Mutations in a nanobody designed against a DUF503 domain-containing protein

The target was a DUF503 domain-containing protein from a Bacillota bacterium.

Target sequence: MIGSAVISVRIIGAQSLKEKRGILLSIMRRTRNKFNAAVAEVGSQDLWQRSDIGVAVVSSTVKHAEQQLQQVIKFIEADPLLEVMTLEIDVF

Starting nanobody, numbered sequentially along the chain: QVQLVESGGGLVQPGRSLRLSCAASGYRIKHLTMAWYRQAPGKQRELVASIDSGVDADYADSVKGRFTISRDNGKNTVYLQMNSLKPEDTAVYYCNVLGSRYWGQGTQVTVSS

This is the structural model for those sequences.
């Protein structure tokens, strides 16, 4: 089973694409280090205060994939420099 | 924007029932474990019930057998049926994606004579 999420975030206080990139690379690296997950920016690359973060996990069951995704989402939500605007989740 | 809106609270007598609703927007709850928490005056927020993406639910010992958590993924809504209410159940009730930092205003439940 592959669990996927697209997490649309606002980056609080970013005043340039360089500053945004630093914030995003930090959270994405920390997410990869903590979870066995693929993580990348998949949208809103041109905007300093927005990003669409893509996450994918692999699990033996739908339920485990959902649990893993929810833990990843919780971890990203905990970052004080990010505000989660929307979430799209699929498991297949 | 991610939002959770709780409703259905009120003032009721001991032994009566209430049904709380939690409408989510900005995301689909379908694949998420959802929860109800409560916070009484002067106390920390505590987990009352949780429900996974299916129908598996867990309850705090203090409400087990009296409260039922449920979900309607089509309406993107979570419910808490509270039966046999006691004065000890008086609190502000919040729904939440389990462990998330995003909270609504909550809904007040007051159980008193």
């Amino acid at each position: 089973m592959i669990g996927s999420a697209v997490i649309s975030v606002r980056i609080i206080g970013a005043q340039s694409l360089k500053e945004k990139r630093g914030i995003l690379l930090s959270i994405m690296r920390r997410t990869r280090n903590k979870f066995n997950a693929a993580v990348a920016e998949v949208g809103s690359q041109d905007l300093w205060q927005r990003s669409d973060i893509g996450v994918a996990v692999v699990s033996s069951t739908v339920k485990h994939a959902e649990q893993q995704l929810q833990q990843v989402i919780k971890f990203i939500e905990a970052d004080p420099l990010l505000e989660v605007m929307t979430l799209e989740i699929d498991v297949f | 924007q991610v939002q959770l809106v709780e409703s259905g609270g009120g003032l009721v007598q001991p032994g009566r029932s209430l049904r709380l609703s939690c409408a989510a927007s900005g995301y689909r709850i379908k694949h998420l474990t959802m929860a109800w928490y409560r916070q009484a005056p002067g106390k920390q927020r505590e987990l009352v019930a949780s429900i996974d993406s299916g129908v598996d639910a867990d309850y705090a010992d203090s409400v087990k057998g009296r409260f039922t958590i449920s979900r309607d993924n089509g309406k993107n809504t979570v419910y808490l049926q509270m039966n046999s209410l006691k004065p000890e159940d008086t609190a502000v009730y919040y729904c939440n994606v389990l462990g998330s930092r995003y909270w609504g205003q909550g809904t007040q439940v007051t159980v008193s004579s």

All structures and outcomes described here were computed, and none was measured.

The variant H31Y/S100T ranked far worse than the starting design. In CDR1, H31 had hydrogen-bonded to target E66 and rested against target I89 and V91, while S100 in CDR3 had hydrogen-bonded to target E77. With both side chains enlarged, the nanobody could not be placed reliably, and the effects of the two mutations could not be separated.

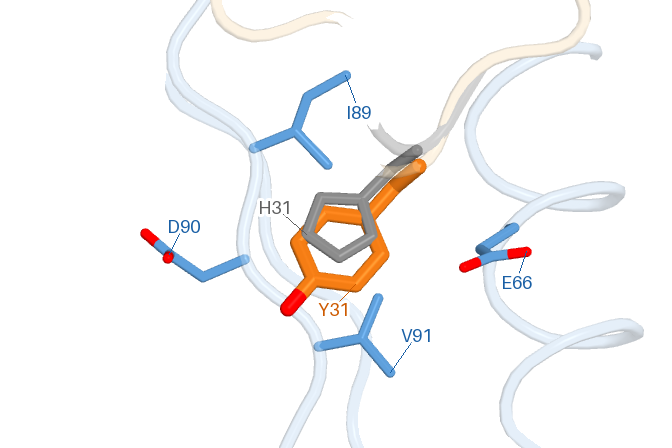
H31Y, with the old side chain in gray, the new one in orange, and target E66, I89, D90 and V91 in blue. Each close-up shows one of several predicted models, with close polar atoms joined by dashes; only those that persist from model to model count as bonds in the text.

L98P, in CDR3, ranked better and was carried forward. Leucine and proline alike only grazed target Q70, but in CDR1, Y27 gained a hydrogen bond to target E77 and R28 paired its backbone with that of target L87. Proline restricts the backbone, so it may have helped indirectly by changing how the loops sat on the target.

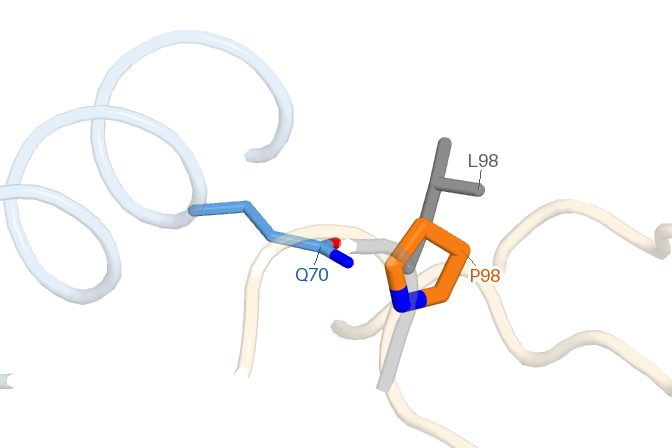
L98P beside target Q70.

Adding S53G/R101K gave a design that ranked better again, and both mutations were kept. Glycine at CDR2 position 53 gave up the serine's hydrogen bond to target E66, whereas lysine in CDR3 preserved the arginine's positive charge and its bonds to the backbone of target E77 and L82. Nanobody L32 gained contact with target L87, and nanobody V97 drew back from target Q70. Neither mutation could be credited alone.

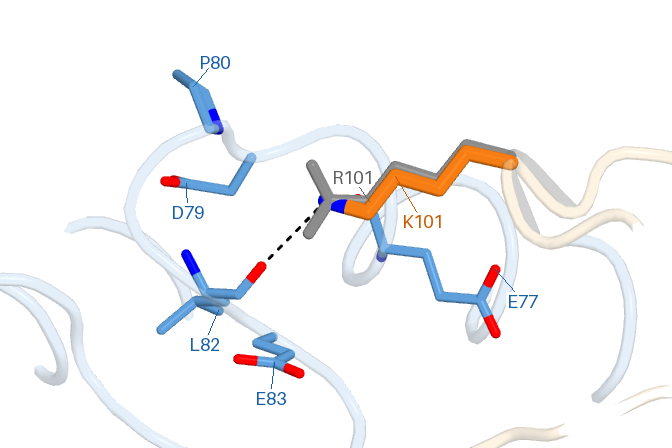
R101K with target E77, D79, P80, L82 and E83.

G26H/Y102L ranked far worse than the best design so far. Histidine at CDR1 position 26 retained the backbone pairing with target L87. In CDR3, however, Y102 had lain against target E77 and V84 and hydrogen-bonded to the V84 backbone, whereas leucine scarcely reached E77. Bonds from nanobody Q1 to target M85 and from nanobody K101 to target L82 also disappeared. Loss of the tyrosine seemed the likelier cause, although it was not isolated.

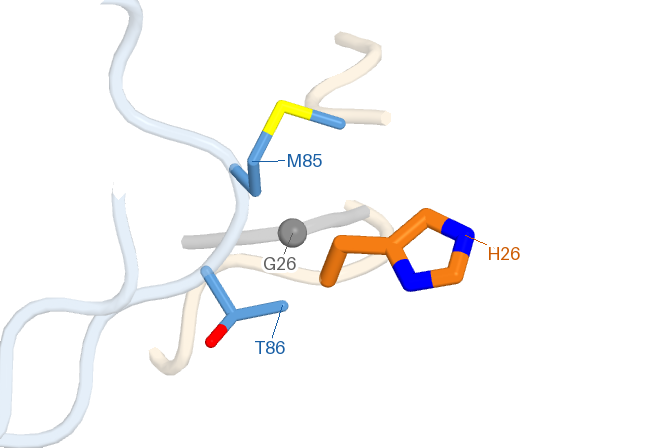
G26H next to target M85 and T86.

On its own, S100Y ranked far worse. It replaced the small serine that bonded to target E77 with a bulky ring, and no dependable binding mode was predicted. Since tyrosine also carries a hydroxyl, the result suggested that size or reach mattered at this point on the target helix.

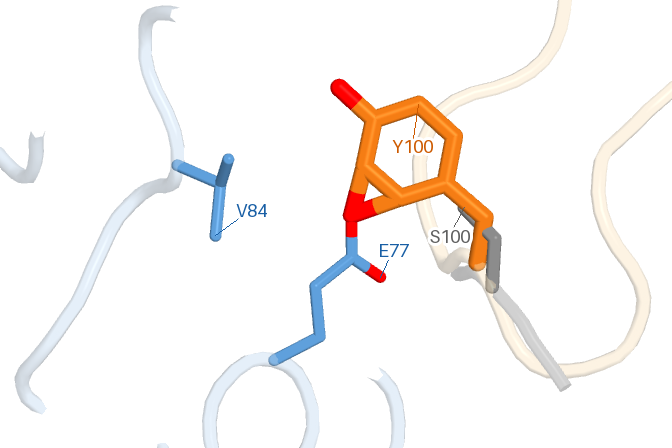
S100Y with target E77 and V84.

The CDR2 mutation D58N left the ranking about the same and was not adopted. Neither aspartate nor asparagine made a lasting contact with the target, which probably explained why removing the charge mattered so little.

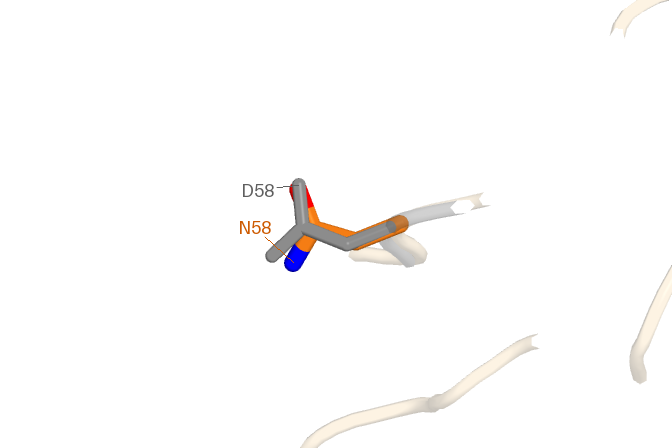
D58N, with no target residue near enough to be drawn.

Y27Q/R28S/D52N/G53Y ranked far worse. In CDR1, it removed the ring that lay against target E77 and L87 and the arginine side chain that leaned on target E88. In CDR2, it neutralized the aspartate that formed a salt bridge with target K63 and added bulk near target E66. The modelled complex was too uncertain to show which change was most damaging.

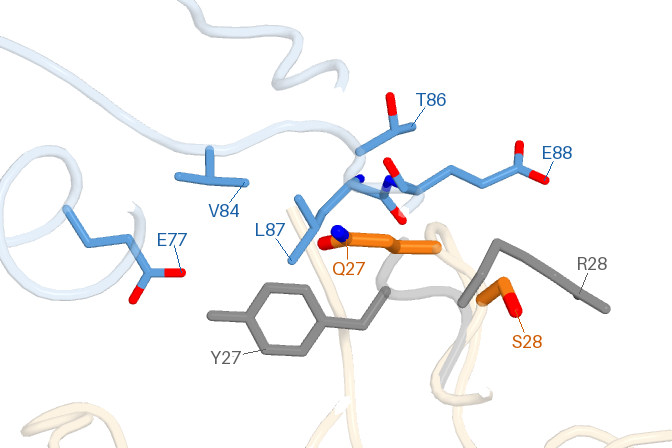
Y27Q and R28S laid onto the earlier design's pose, with target E77, V84, T86, L87 and E88.

The combination K30W/H31Y/L32V/Y102M also ranked far worse. Nanobody K30 had only brushed target I89, but the other residues had been closely engaged: H31 with target E66 and I89 to V91, L32 with target Q70, L87 and I89, and Y102 with target E77 and V84. Each of these three spanned helix and strand residues of the target, so reshaping them together plausibly spoiled the fit. No reliable pose was available to confirm this.

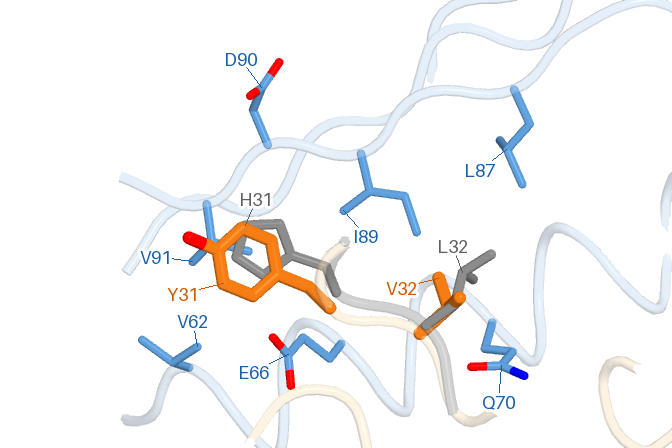
H31Y and L32V superimposed on the earlier design's pose, among target residues including E66, Q70, L87 and I89.

With Y27F/G99S, the design ranked far worse. Phenylalanine still rested on target L87 but, lacking the hydroxyl, lost the hydrogen bond to target E77. Neighboring nanobody R28 lost its contacts with target L87 and E88. Serine at CDR3 position 99 came closer to target K74, and nanobody V2 and K101 gained contacts with target M85 and E77, respectively. The pattern suggested that the tyrosine hydroxyl helped seat CDR1, though G99S may have contributed to the decline.

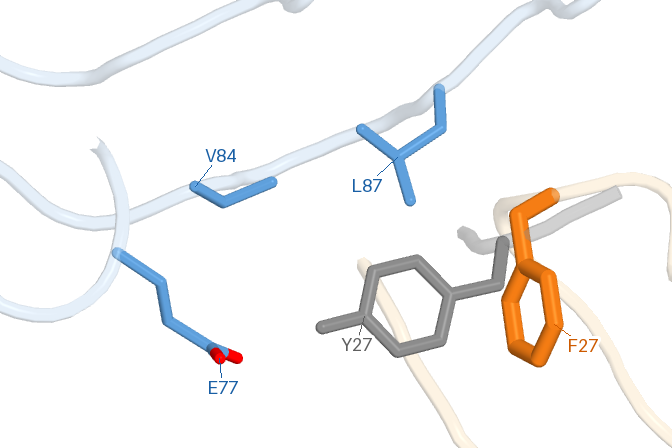
Y27F with target E77, V84 and L87.

D56K/V97T ranked far worse than the best design so far. The charge reversal in CDR2 broke a salt bridge with target K63 and put two lysines near each other, while threonine at CDR3 position 97, like valine, hardly met target Q70. As in the preceding variant, the nanobody lost the Y27 hydrogen bond and the R28 contacts while gaining contacts through V2 and K101. The charge reversal was the more evident explanation, but it was not tested alone.

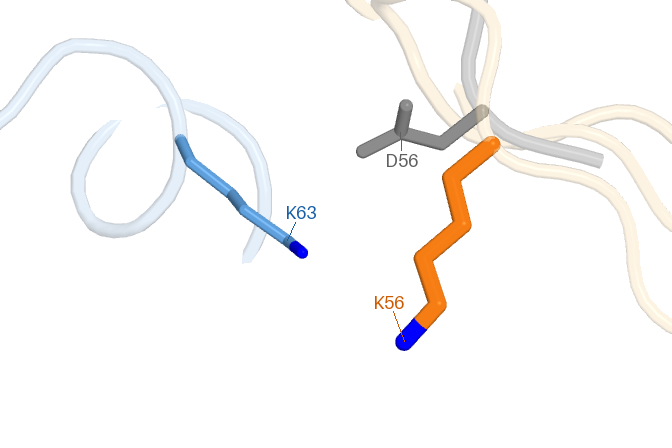
D56K beside target K63.

The variant T33S/G99D ranked worse. CDR1 position 33 kept its backbone hydrogen bond to target Q70, the new aspartate formed a salt bridge with target K74, and the backbone of nanobody K101 gained a bond to target E77. These apparently favorable contacts did not explain the result.

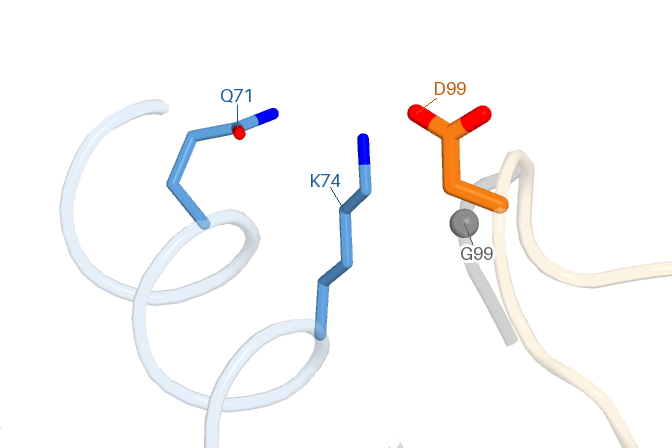
G99D with target Q71 and K74.

R28F/K101T ranked far worse, and its position on the target was uncertain. Nanobody R28 had lain along target E88, and nanobody K101 had reached the backbone of target E77 and L82. Long, positively charged side chains may have suited these acidic surroundings better than a ring and a short threonine did.

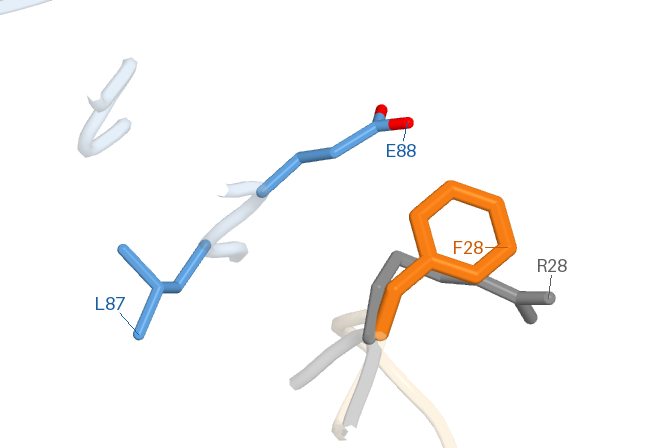
R28F laid onto the earlier design's pose, with target L87 and E88.

The CDR1 pair G26F/L32W likewise ranked far worse. G26 had paired with the backbone of target L87, and L32 had fitted among target Q70, L87 and I89. No convincing complex emerged with the aromatic replacements, possibly because one or both crowded the loop away from the target strand.

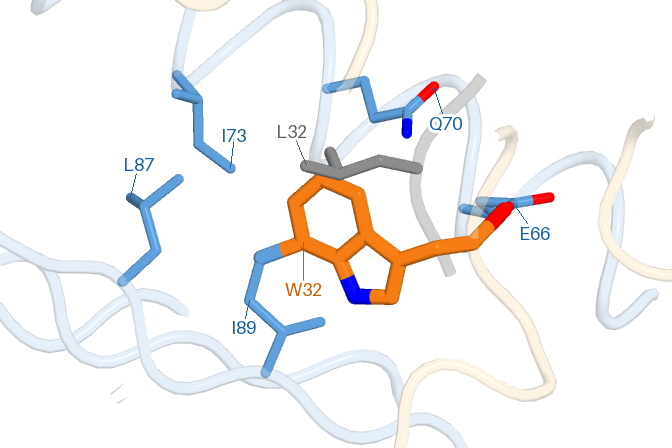
L32W among target E66, Q70, I73, L87 and I89.

Introducing Y27H/G53Y/S100I/Y102P made the design rank far worse. Nanobody Y27, S100 and Y102 had all converged on target E77, and each lost its hydroxyl, while position 53 gained a ring near target E66. Dismantling the group around E77 was a plausible cause, but the pose was too doubtful for new contacts to be assigned.

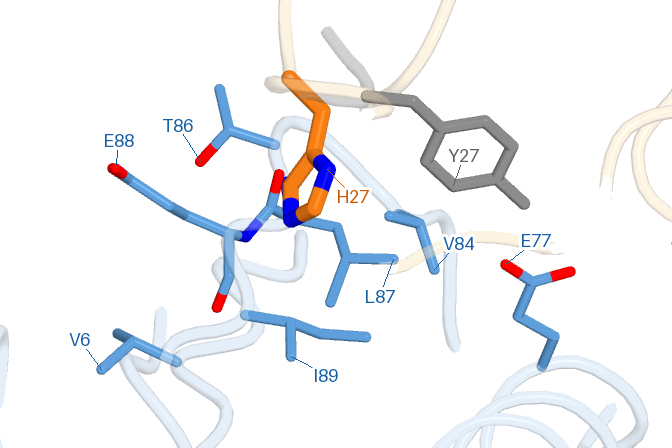
Y27H overlaid on the earlier design's pose, with target residues including E77, V84 and L87.

H31L/L32N/D56Q/P98S ranked far worse and could not be positioned with confidence. Leucine could not reproduce the histidine's hydrogen bond to target E66, and asparagine put a polar group where L32 had met the hydrophobic target L87 and I89. Glutamine lacked the charge that paired with target K63, and serine replaced a proline whose backbone by then bonded to target Q70. Any of these changes could have contributed.

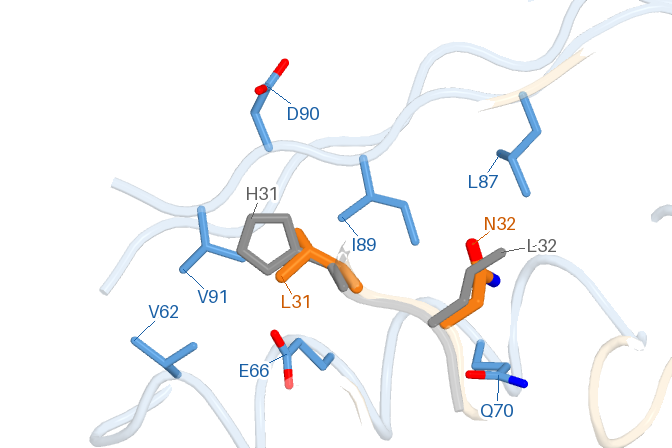
H31L and L32N laid onto the earlier design's pose, with target residues including E66, Q70, L87, I89 and V91.

The ranking was also far worse for R28S/H31Y/P98K/S100F. This variant shortened the side chain beside target E88, removed the proline near target Q70, and placed larger rings at the positions bonded to target E66 and E77. It gave no trustworthy pose. The result agreed with earlier variants that enlarged position 31 or 100, without singling out either.

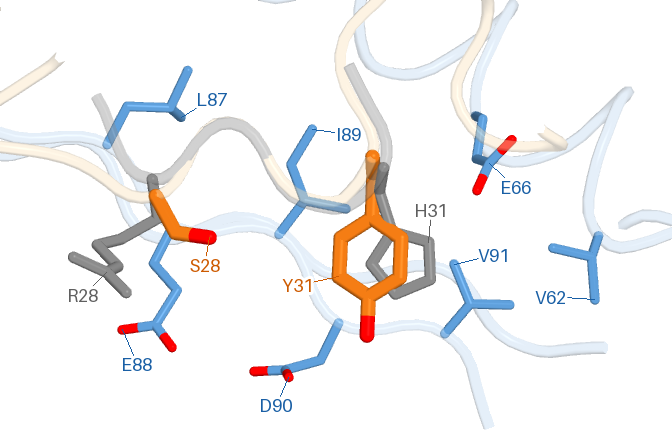
H31Y and R28S superimposed on the earlier design's pose, with target V62, E66 and L87 to V91.

G53R alone ranked far worse. The glycine had sat just within reach of target E66, and although arginine might have been expected to pair with that glutamate, no reliable complex was predicted. Limited room at this CDR2 position would fit both this result and those of the variants containing G53Y, as well as the tolerance of serine and glycine.

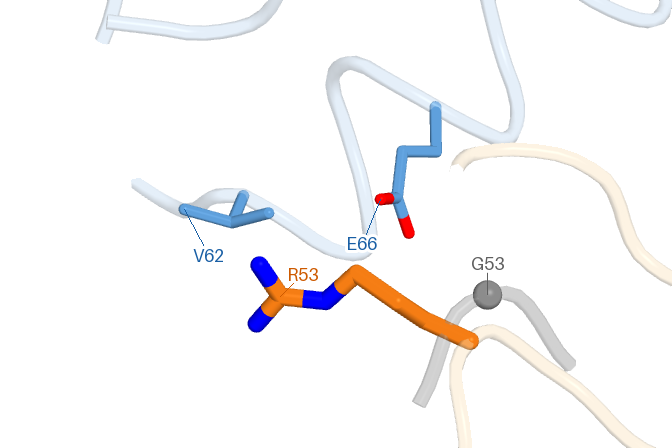
G53R near target V62 and E66.

G26S/D52S/V55G/D58N ranked better than the best design so far and was retained. S26 kept the backbone pairing with target L87 and added a hydrogen bond to the backbone of target M85. In CDR2, S52 gave up the salt bridge with target K63, and positions 55 and 58 made no persistent contact before or after. Nanobody Y27, V97 and K101 gained contacts with target V84, Q70 and E77, respectively, while nanobody Q1, V2 and K101 lost contacts with target M85, V84 and L82. The added bond from S26 was a plausible contributor, but the mutation was not isolated.

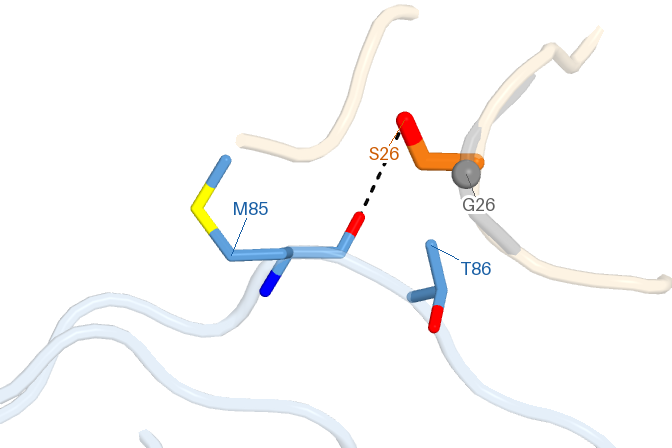
G26S next to target M85 and T86.

The best design overall carried G26S/D52S/S53G/V55G/D58N/L98P/R101K. It ranked far better than the starting design, and its interface was predicted with confidence.

Final sequence: QVQLVESGGGLVQPGRSLRLSCAASSYRIKHLTMAWYRQAPGKQRELVASISGGGDANYADSVKGRFTISRDNGKNTVYLQMNSLKPEDTAVYYCNVPGSKYWGQGTQVTVSS

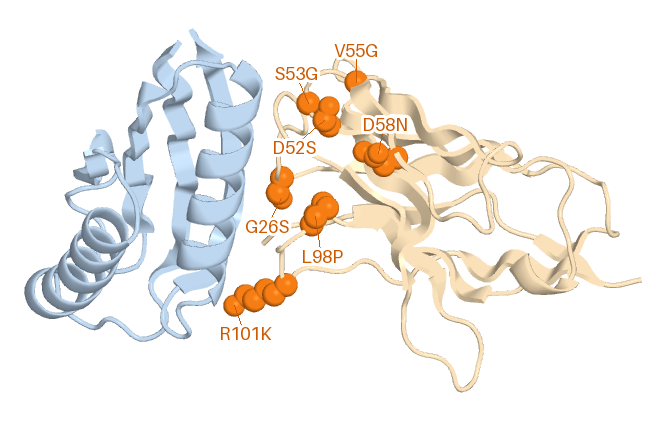
The final complex, with the target in pale blue, the nanobody in pale orange and the side chains that differ from the start as orange spheres.

Taken together, the predictions favored a binder that laid CDR1 along the target strand around L87 while holding the adjacent helix at E66, Q70 and E77. Nanobody positions 26 and 28 paired with the strand through their backbones, with a small residue at 26 and arginine at 28 in the best designs. Y27 supplied a ring for target I73, V84 and L87 and a hydroxyl for target E77. H31 combined a hydrogen bond to target E66 with contact along the strand, and L32 provided a medium-sized hydrophobic side chain for target L87 and I89. In CDR3, the predictions favored proline at 98, whose backbone joined that of T33 in bonding to target Q70. Around target E77, they favored a small serine at 100, a long basic residue at 101 and tyrosine at 102.

The clearest changes to avoid were bulky residues at nanobody positions 53 and 100, each of which ranked far worse alone. Combined mutations argued less directly against replacing nanobody Y27, R28, H31, L32 or Y102, or reversing the charge at 56. Salt bridges were an unreliable guide to predicted binding: a variant that gained one with target K74 ranked worse, and a variant that gave one up with target K63 ranked better.